# Reading a nanobody interface on a DUF5666 protein

The surface covered by the binder was a patch of strands and adjoining loops, where hydrophobic side chains lay beside acidic and other polar ones. It belonged to a DUF5666 domain-containing protein from Candidatus Acidoferrum panamensis, and the binder was a 112-residue nanobody. Every structure and binding effect described here was computed, not measured.

Target sequence: MPVIQKEISVAANSVNDNILSGSSFEFLRSNSVVSIGLTGSATGLVANIQSGADIVLEESPLIVKTTMPVIPDDFAYNDVGVAGDRLVLRVRNTTAGALTVRAIVQVTSL

Starting nanobody: EVQLVESGGGLVQAGGSLRLSCVASGISLDKGILAWYRQPPGNERDWVATINRRITLLADSVKGRFTVSRDNAKNTLYLQMNSLEPEDTATYYCWDARSQIWGQGTLVTVSS

The two are predicted to dock like this:
Amino acid sequence: MPVIQKEISVAANSVNDNILSGSSFEFLRSNSVVSIGLTGSATGLVANIQSGADIVLEESPLIVKTTMPVIPDDFAYNDVGVAGDRLVLRVRNTTAGALTVRAIVQVTSL
Amino acid sequence: EVQLVESGGGLVQAGGSLRLSCVASGISLDKGILAWYRQPPGNERDWVATINRRITLLADSVKGRFTVSRDNAKNTLYLQMNSLEPEDTATYYCWDARSQIWGQGTLVTVSS
Repeated sequence: MPVIQKEISVAANSVNDNILSGSSFEFLRSNSVVSIGLTGSATGLVANIQSGADIVLEESPLIVKTTMPVIPDDFAYNDVGVAGDRLVLRVRNTTAGALTVRAIVQVTSL
Repeated sequence: EVQLVESGGGLVQAGGSLRLSCVASGISLDKGILAWYRQPPGNERDWVATINRRITLLADSVKGRFTVSRDNAKNTLYLQMNSLEPEDTATYYCWDARSQIWGQGTLVTVSS
């Protein structure tokens, strides 16, 4: 079961437009179940998730945890993705200091 | 404990219709990602359909002939199969993505 793990610093008052950019999961190869866990190093990180044209998570605060999220306990998102869809995981830091986002993404072909 | 129990399989002539049911216990279907798979004799299990609260997806081979639905009050997933063809002969399984649990399967045989 393929999984991508990411740990990324998001600068103060900044946005990472897509944590998944350039990864093998950015574009779904088949209809799939998509599971995403997200944690932030402190309060103030907000996520948006798109699958194709569908906004499937909007302005959702990340749970605060200093380690990698564990699926299913730390799910931000668990849904169906359509073949050919682009997955966009956008993270916005609303604070005046850099914060770390940790993501685990699991894509299971149907 | 999660359990999925399929029923409604049987013998049907080509061109006929059949409705399969999958009764769930230990989970709520209204928030789940549920799927139908089928395993033709001597072959691997193939995906047929998936449903959640937002969307319904069907394999290309069954589009226009099969529909998937659910009844939340009965905690039951359905597969309506119309215009059946001999190649639809298979054991049909329901599957819950969150629990990773499979049902026992129900056999569908489509005769010429």

Residues are numbered sequentially along each chain, without an antibody numbering scheme. At the start, the nanobody's CDR2 loop lay over target V80 and reached the acidic D54 and D79. CDR1 and CDR3 met target V33, while framework W47 rested against target L110. Each round mutated the current lead, initially this starting design, and was compared with it.

## Round 1: T50Q

T50Q, in CDR2, caused a large predicted loss. The threonine had rested against target L110, and the variant could not be placed on the target with confidence. A longer, polar side chain probably suited this hydrophobic spot poorly.

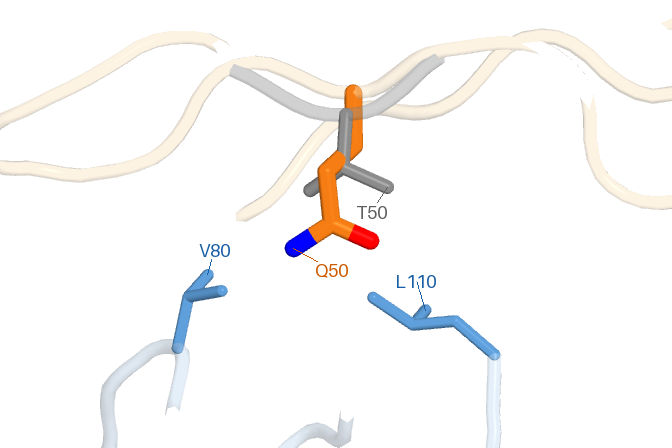
T50Q is overlaid on the earlier pose near target V80 and L110, with the old side chain gray, the new one orange and target residues blue. In every panel, a dashed line is a polar contact in that particular model; some don't hold up in repeat predictions, and the text doesn't count them.

## Round 2: R54I

With R54I, also in CDR2, predicted binding was much weaker. The arginine had formed salt bridges with target D54 and D79, leaned on V56 and hydrogen-bonded to the V80 backbone. No reliable pose emerged, plausibly because isoleucine offers neither charge nor a side-chain hydrogen-bond donor.

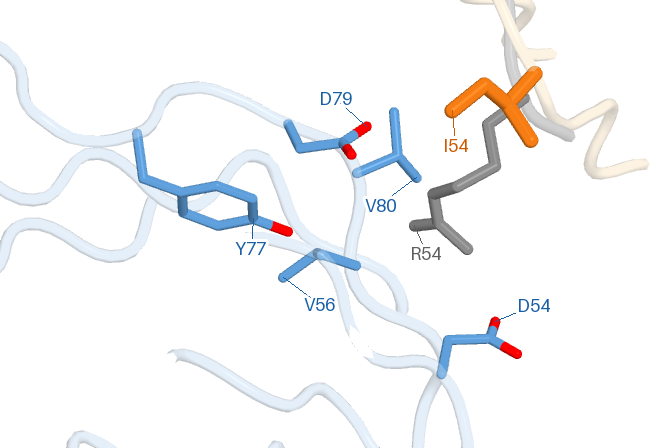
R54I is overlaid on the earlier pose beside target D54, V56, Y77, D79 and V80.

## Round 3: L57I and R98W

L57I in CDR2 and R98W in CDR3 together underperformed in silico. The leucine had touched target N31, V80 and V82, whereas the arginine only grazed N78. Earlier branching at 57 or a bulky ring at 98 could have disturbed the fit, but the pose was uncertain and neither was tested alone.

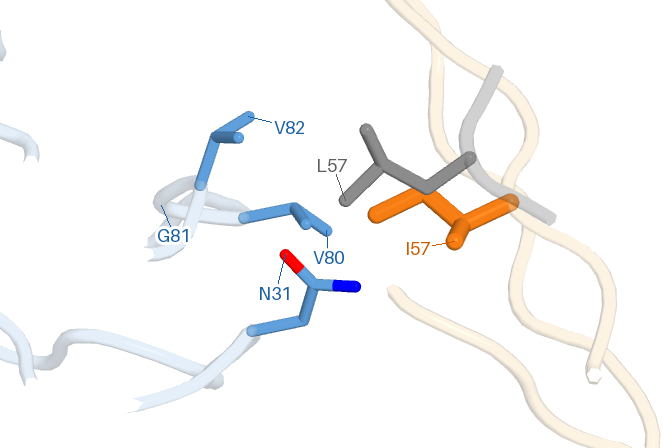
L57I is shown with target N31, V80, G81 and V82.

## Round 4: R54H

R54H was expected to hurt, and its binding geometry was unresolved. Histidine can form hydrogen bonds, but it is shorter than arginine and mostly neutral, so it probably could not bridge target D54 and D79.

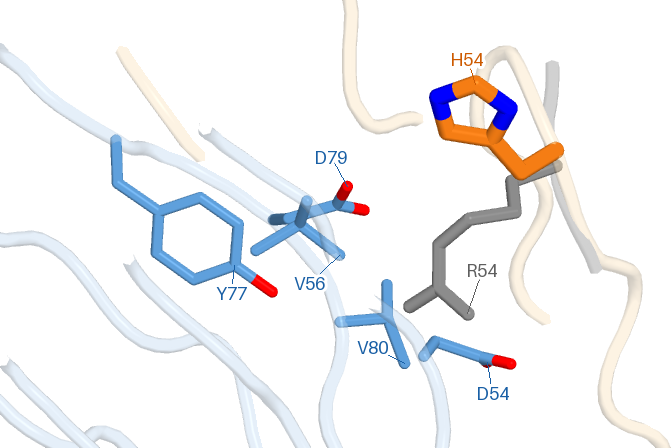
R54H is shown with target D54, V56, Y77, D79 and V80.

## Round 5: N52S

N52S, in CDR2, brought a predicted gain. Serine kept the asparagine's hydrogen bond to target D79 but gave up its contact with V80. Nearby, binder R54 gained a hydrogen bond to target Y77 and lost its salt bridge to D79. The smaller residue may have let the loop settle more comfortably, though this exchange of contacts did not clearly explain the gain. The variant became the current lead.

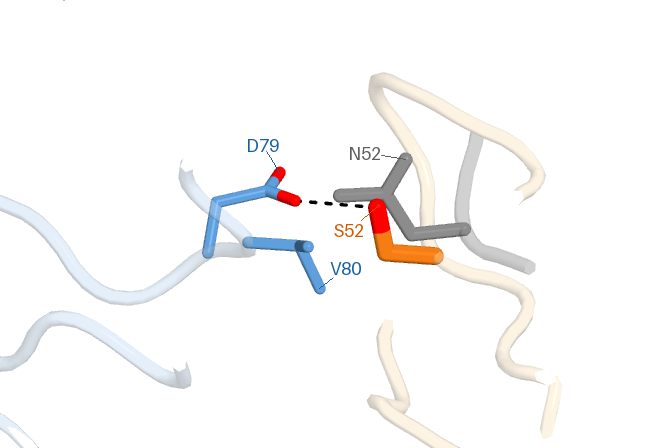
N52S is shown beside target D79 and V80.

## Round 6: T50I and A97S

Combining T50I with the CDR3 mutation A97S made predicted binding stronger. Isoleucine retained the contact with target L110 and added V80, while serine lay against V33 as alanine had. Binder R54 also recovered its salt bridge to target D79. Fuller hydrophobic packing at 50 was a plausible cause, but the two contributions could not be separated. Both mutations joined N52S in the current lead.

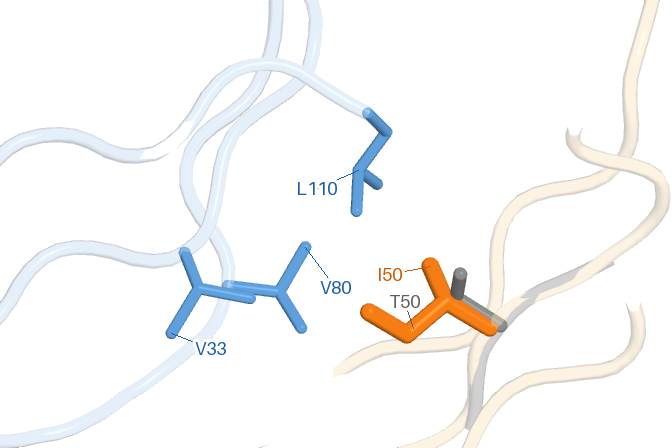
T50I is shown with target V33, V80 and L110.

## Round 7: L57Y

L57Y was predicted to be very harmful. Leucine had fitted against target N31, V80 and V82, and tyrosine left no dependable pose. Its rigid ring may have been too large for that space.

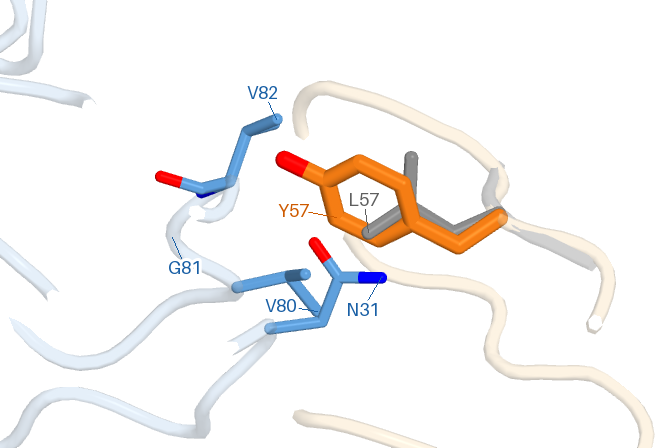
L57Y is overlaid on the earlier pose near target N31, V80, G81 and V82.

## Round 8: S52Y and S97P

The pair S52Y and S97P badly underperformed in silico. The serine at 52 had hydrogen-bonded to target D79, and the one at 97 had touched V33. Tyrosine might have crowded the interface, or proline might have distorted CDR3; the unresolved complex could not distinguish these possibilities.

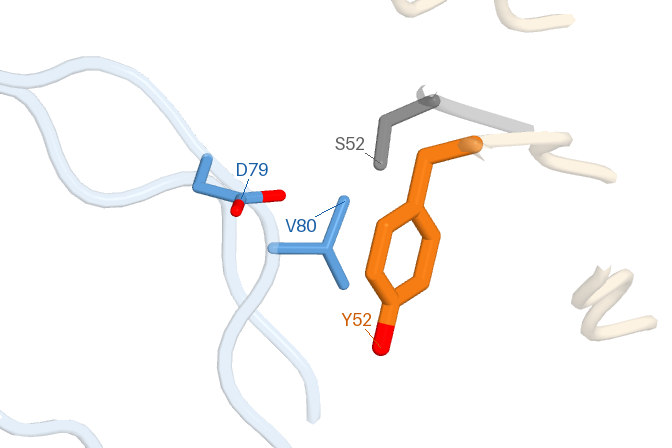
S52Y is shown beside target D79 and V80.

## Round 9: S52R and S97P

A large predicted loss followed S52R with S97P. Arginine could in principle have paired with target D79, but it is far longer than the serine that bonded there. No convincing pose was found, and the proline replacing the V33 contact again made the cause ambiguous.

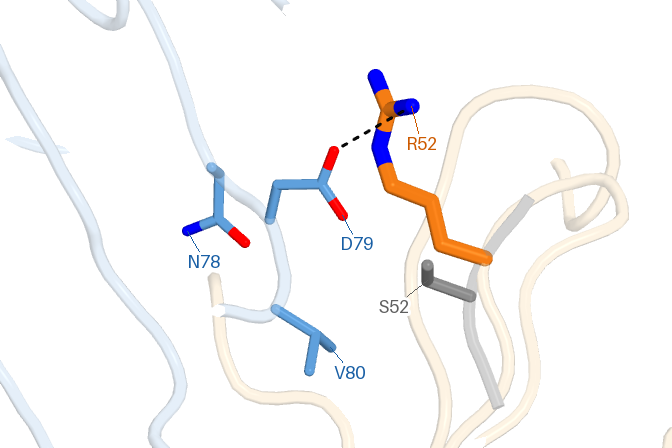
S52R is shown with target N78, D79 and V80.

## Round 10: S52D and R54Y

Predicted binding fell sharply with S52D and R54Y. Both original residues had engaged target D79, and the arginine had also reached D54, V56, Y77 and V80. Removing a positive charge while adding a negative one probably clashed with this acidic patch, although no trustworthy pose was available to check.

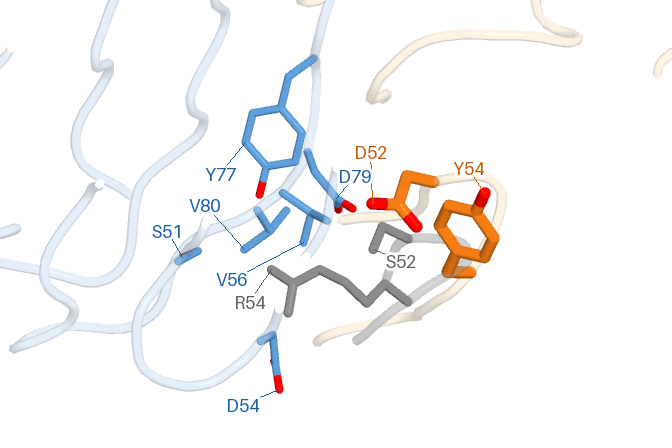
R54Y and S52D are shown with target S51, D54, V56, Y77, D79 and V80.

## Round 11: I33W and S52E

I33W in CDR1, together with S52E, was expected to hurt severely. The isoleucine had nestled against target V33, N78 and D79, and the serine had bonded to D79. The variant's placement was uncertain. Tryptophan's bulk, repulsion between glutamate and D79, or both could have been responsible.

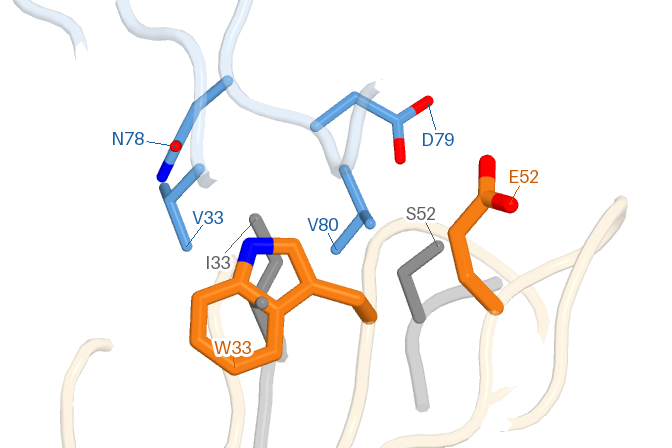
I33W and S52E are shown with target V33, N78, D79 and V80.

## Round 12: S97R

S97R gave weaker predicted binding. Arginine kept the serine's contact with target V33 and added hydrogen bonds to S35 and Q106, so the contacts did not explain the loss. The cost of immobilizing and desolvating a long, charged side chain may have outweighed the new bonds.

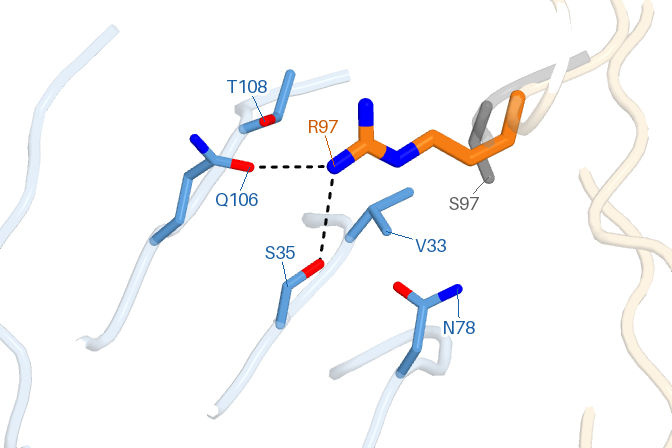
S97R is shown with target V33, S35, N78, Q106 and T108.

## Round 13: S52M

On its own, S52M produced a large predicted loss, with no credible pose. Methionine could not replace the serine's hydrogen bond to target D79 and needed more room. Since asparagine and serine had both made that bond, the position appeared to favor a compact, neutral donor.

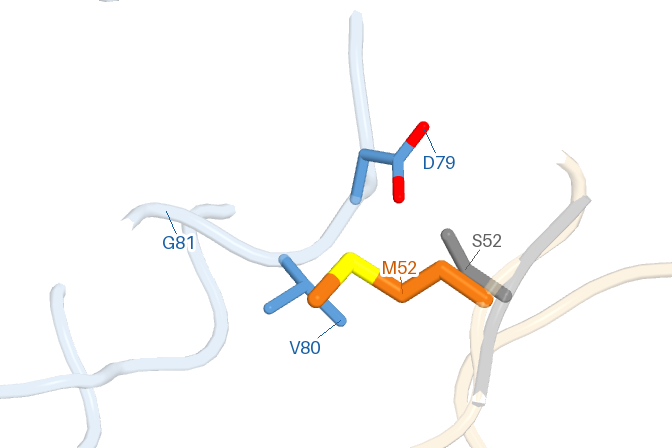
S52M is overlaid on the earlier pose near target D79, V80 and G81.

## Round 14: I55V and L57Q

The CDR2 mutations I55V and L57Q were jointly predicted to be harmful. Valine still touched target V80, as isoleucine had. Glutamine traded the leucine's packing against N31, V80 and V82 for a hydrogen bond to N31 and a contact with L110.

The pose also shifted. Binder I33 and S52 gained contacts with target V80, and binder R53 formed a salt bridge to target D54. Meanwhile, binder I50 left V80, S52 lost its bond to D79, and R54 left V56. Reduced hydrophobic bulk may have unseated the loop, but neither mutation could be blamed individually.

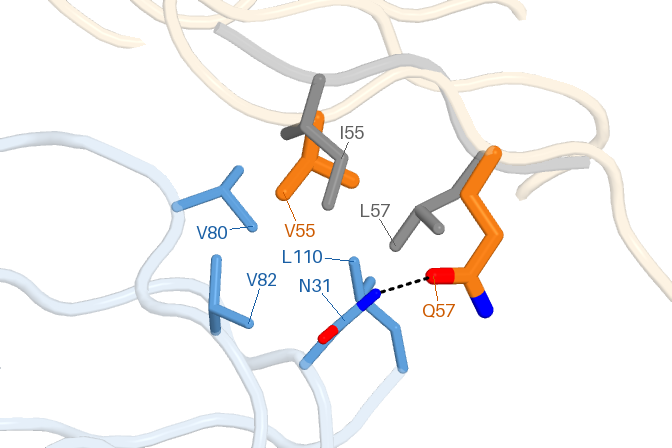
L57Q and I55V are shown with target N31, V80, V82 and L110, with the old binder laid onto the new pose.

## Round 15: I50F and S52Y

I50F with S52Y fell far behind the current lead in silico. Two aromatic rings replaced the isoleucine touching target V80 and L110 and the serine bonded to D79. Crowding was a reasonable guess, but the pose was unreliable and the rings were not tested separately.

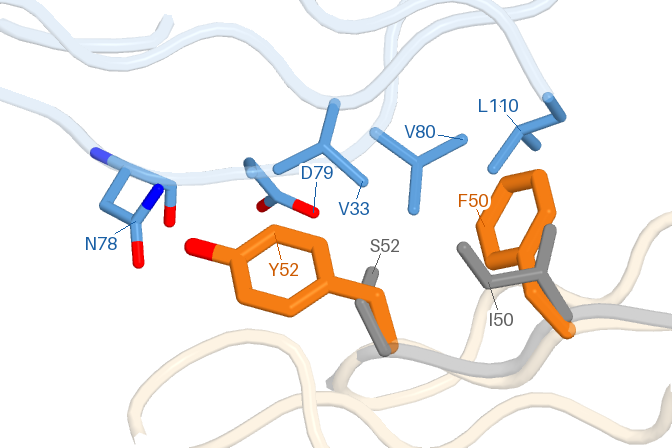
S52Y and I50F are overlaid on the earlier pose near target V33, N78, D79, V80 and L110.

## Round 16: I55F

I55F made predicted binding much weaker. Isoleucine had sat against target V80, and the phenylalanine variant could not be positioned confidently. Both residues are hydrophobic, which suggested that size and shape mattered here.

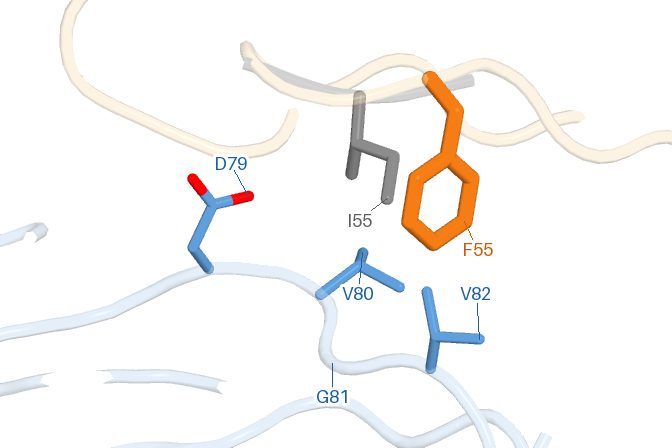
I55F is shown with target D79, V80, G81 and V82.

## What this target wants from a binder

The best design came from round 6 and carried T50I, N52S and A97S. It far outperformed the start in silico, with moderate confidence in the modelled interface.

Final nanobody: EVQLVESGGGLVQAGGSLRLSCVASGISLDKGILAWYRQPPGNERDWVAIISRRITLLADSVKGRFTVSRDNAKNTLYLQMNSLEPEDTATYYCWDSRSQIWGQGTLVTVSS

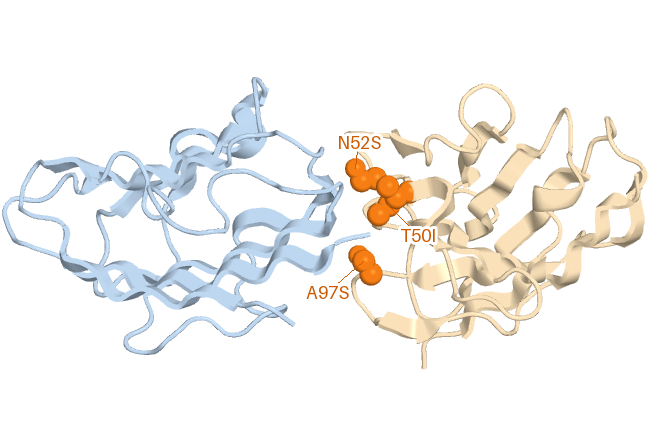
The final complex is shown with the target pale blue, the binder pale orange and the side chains that differ from the start as orange spheres.

The predictions favor an interface centered on CDR2. Binder position 54 calls for arginine, bridging target D54 and D79 and hydrogen-bonding to Y77 and the V80 backbone. Position 52 suits a small, neutral donor to D79, preferably serine. Aliphatic side chains at binder positions 50, 55 and 57 surround target V80 and extend to V82 and L110.

Binder I33, W95 and a small residue at 97 cover target V33, while W47 meets L110. Of these, W47 and W95 were never varied, and I33 changed only in a pair.

The predictions argue against replacing binder R54, and against glutamine at 50, methionine at 52, aromatic rings at 55 or 57, and arginine at 97. Acidic or other bulky residues at 52 and proline at 97 also look unfavorable, though they were seen only in combinations. Overall, close fit appears to count for more than added bulk or extra hydrogen bonds.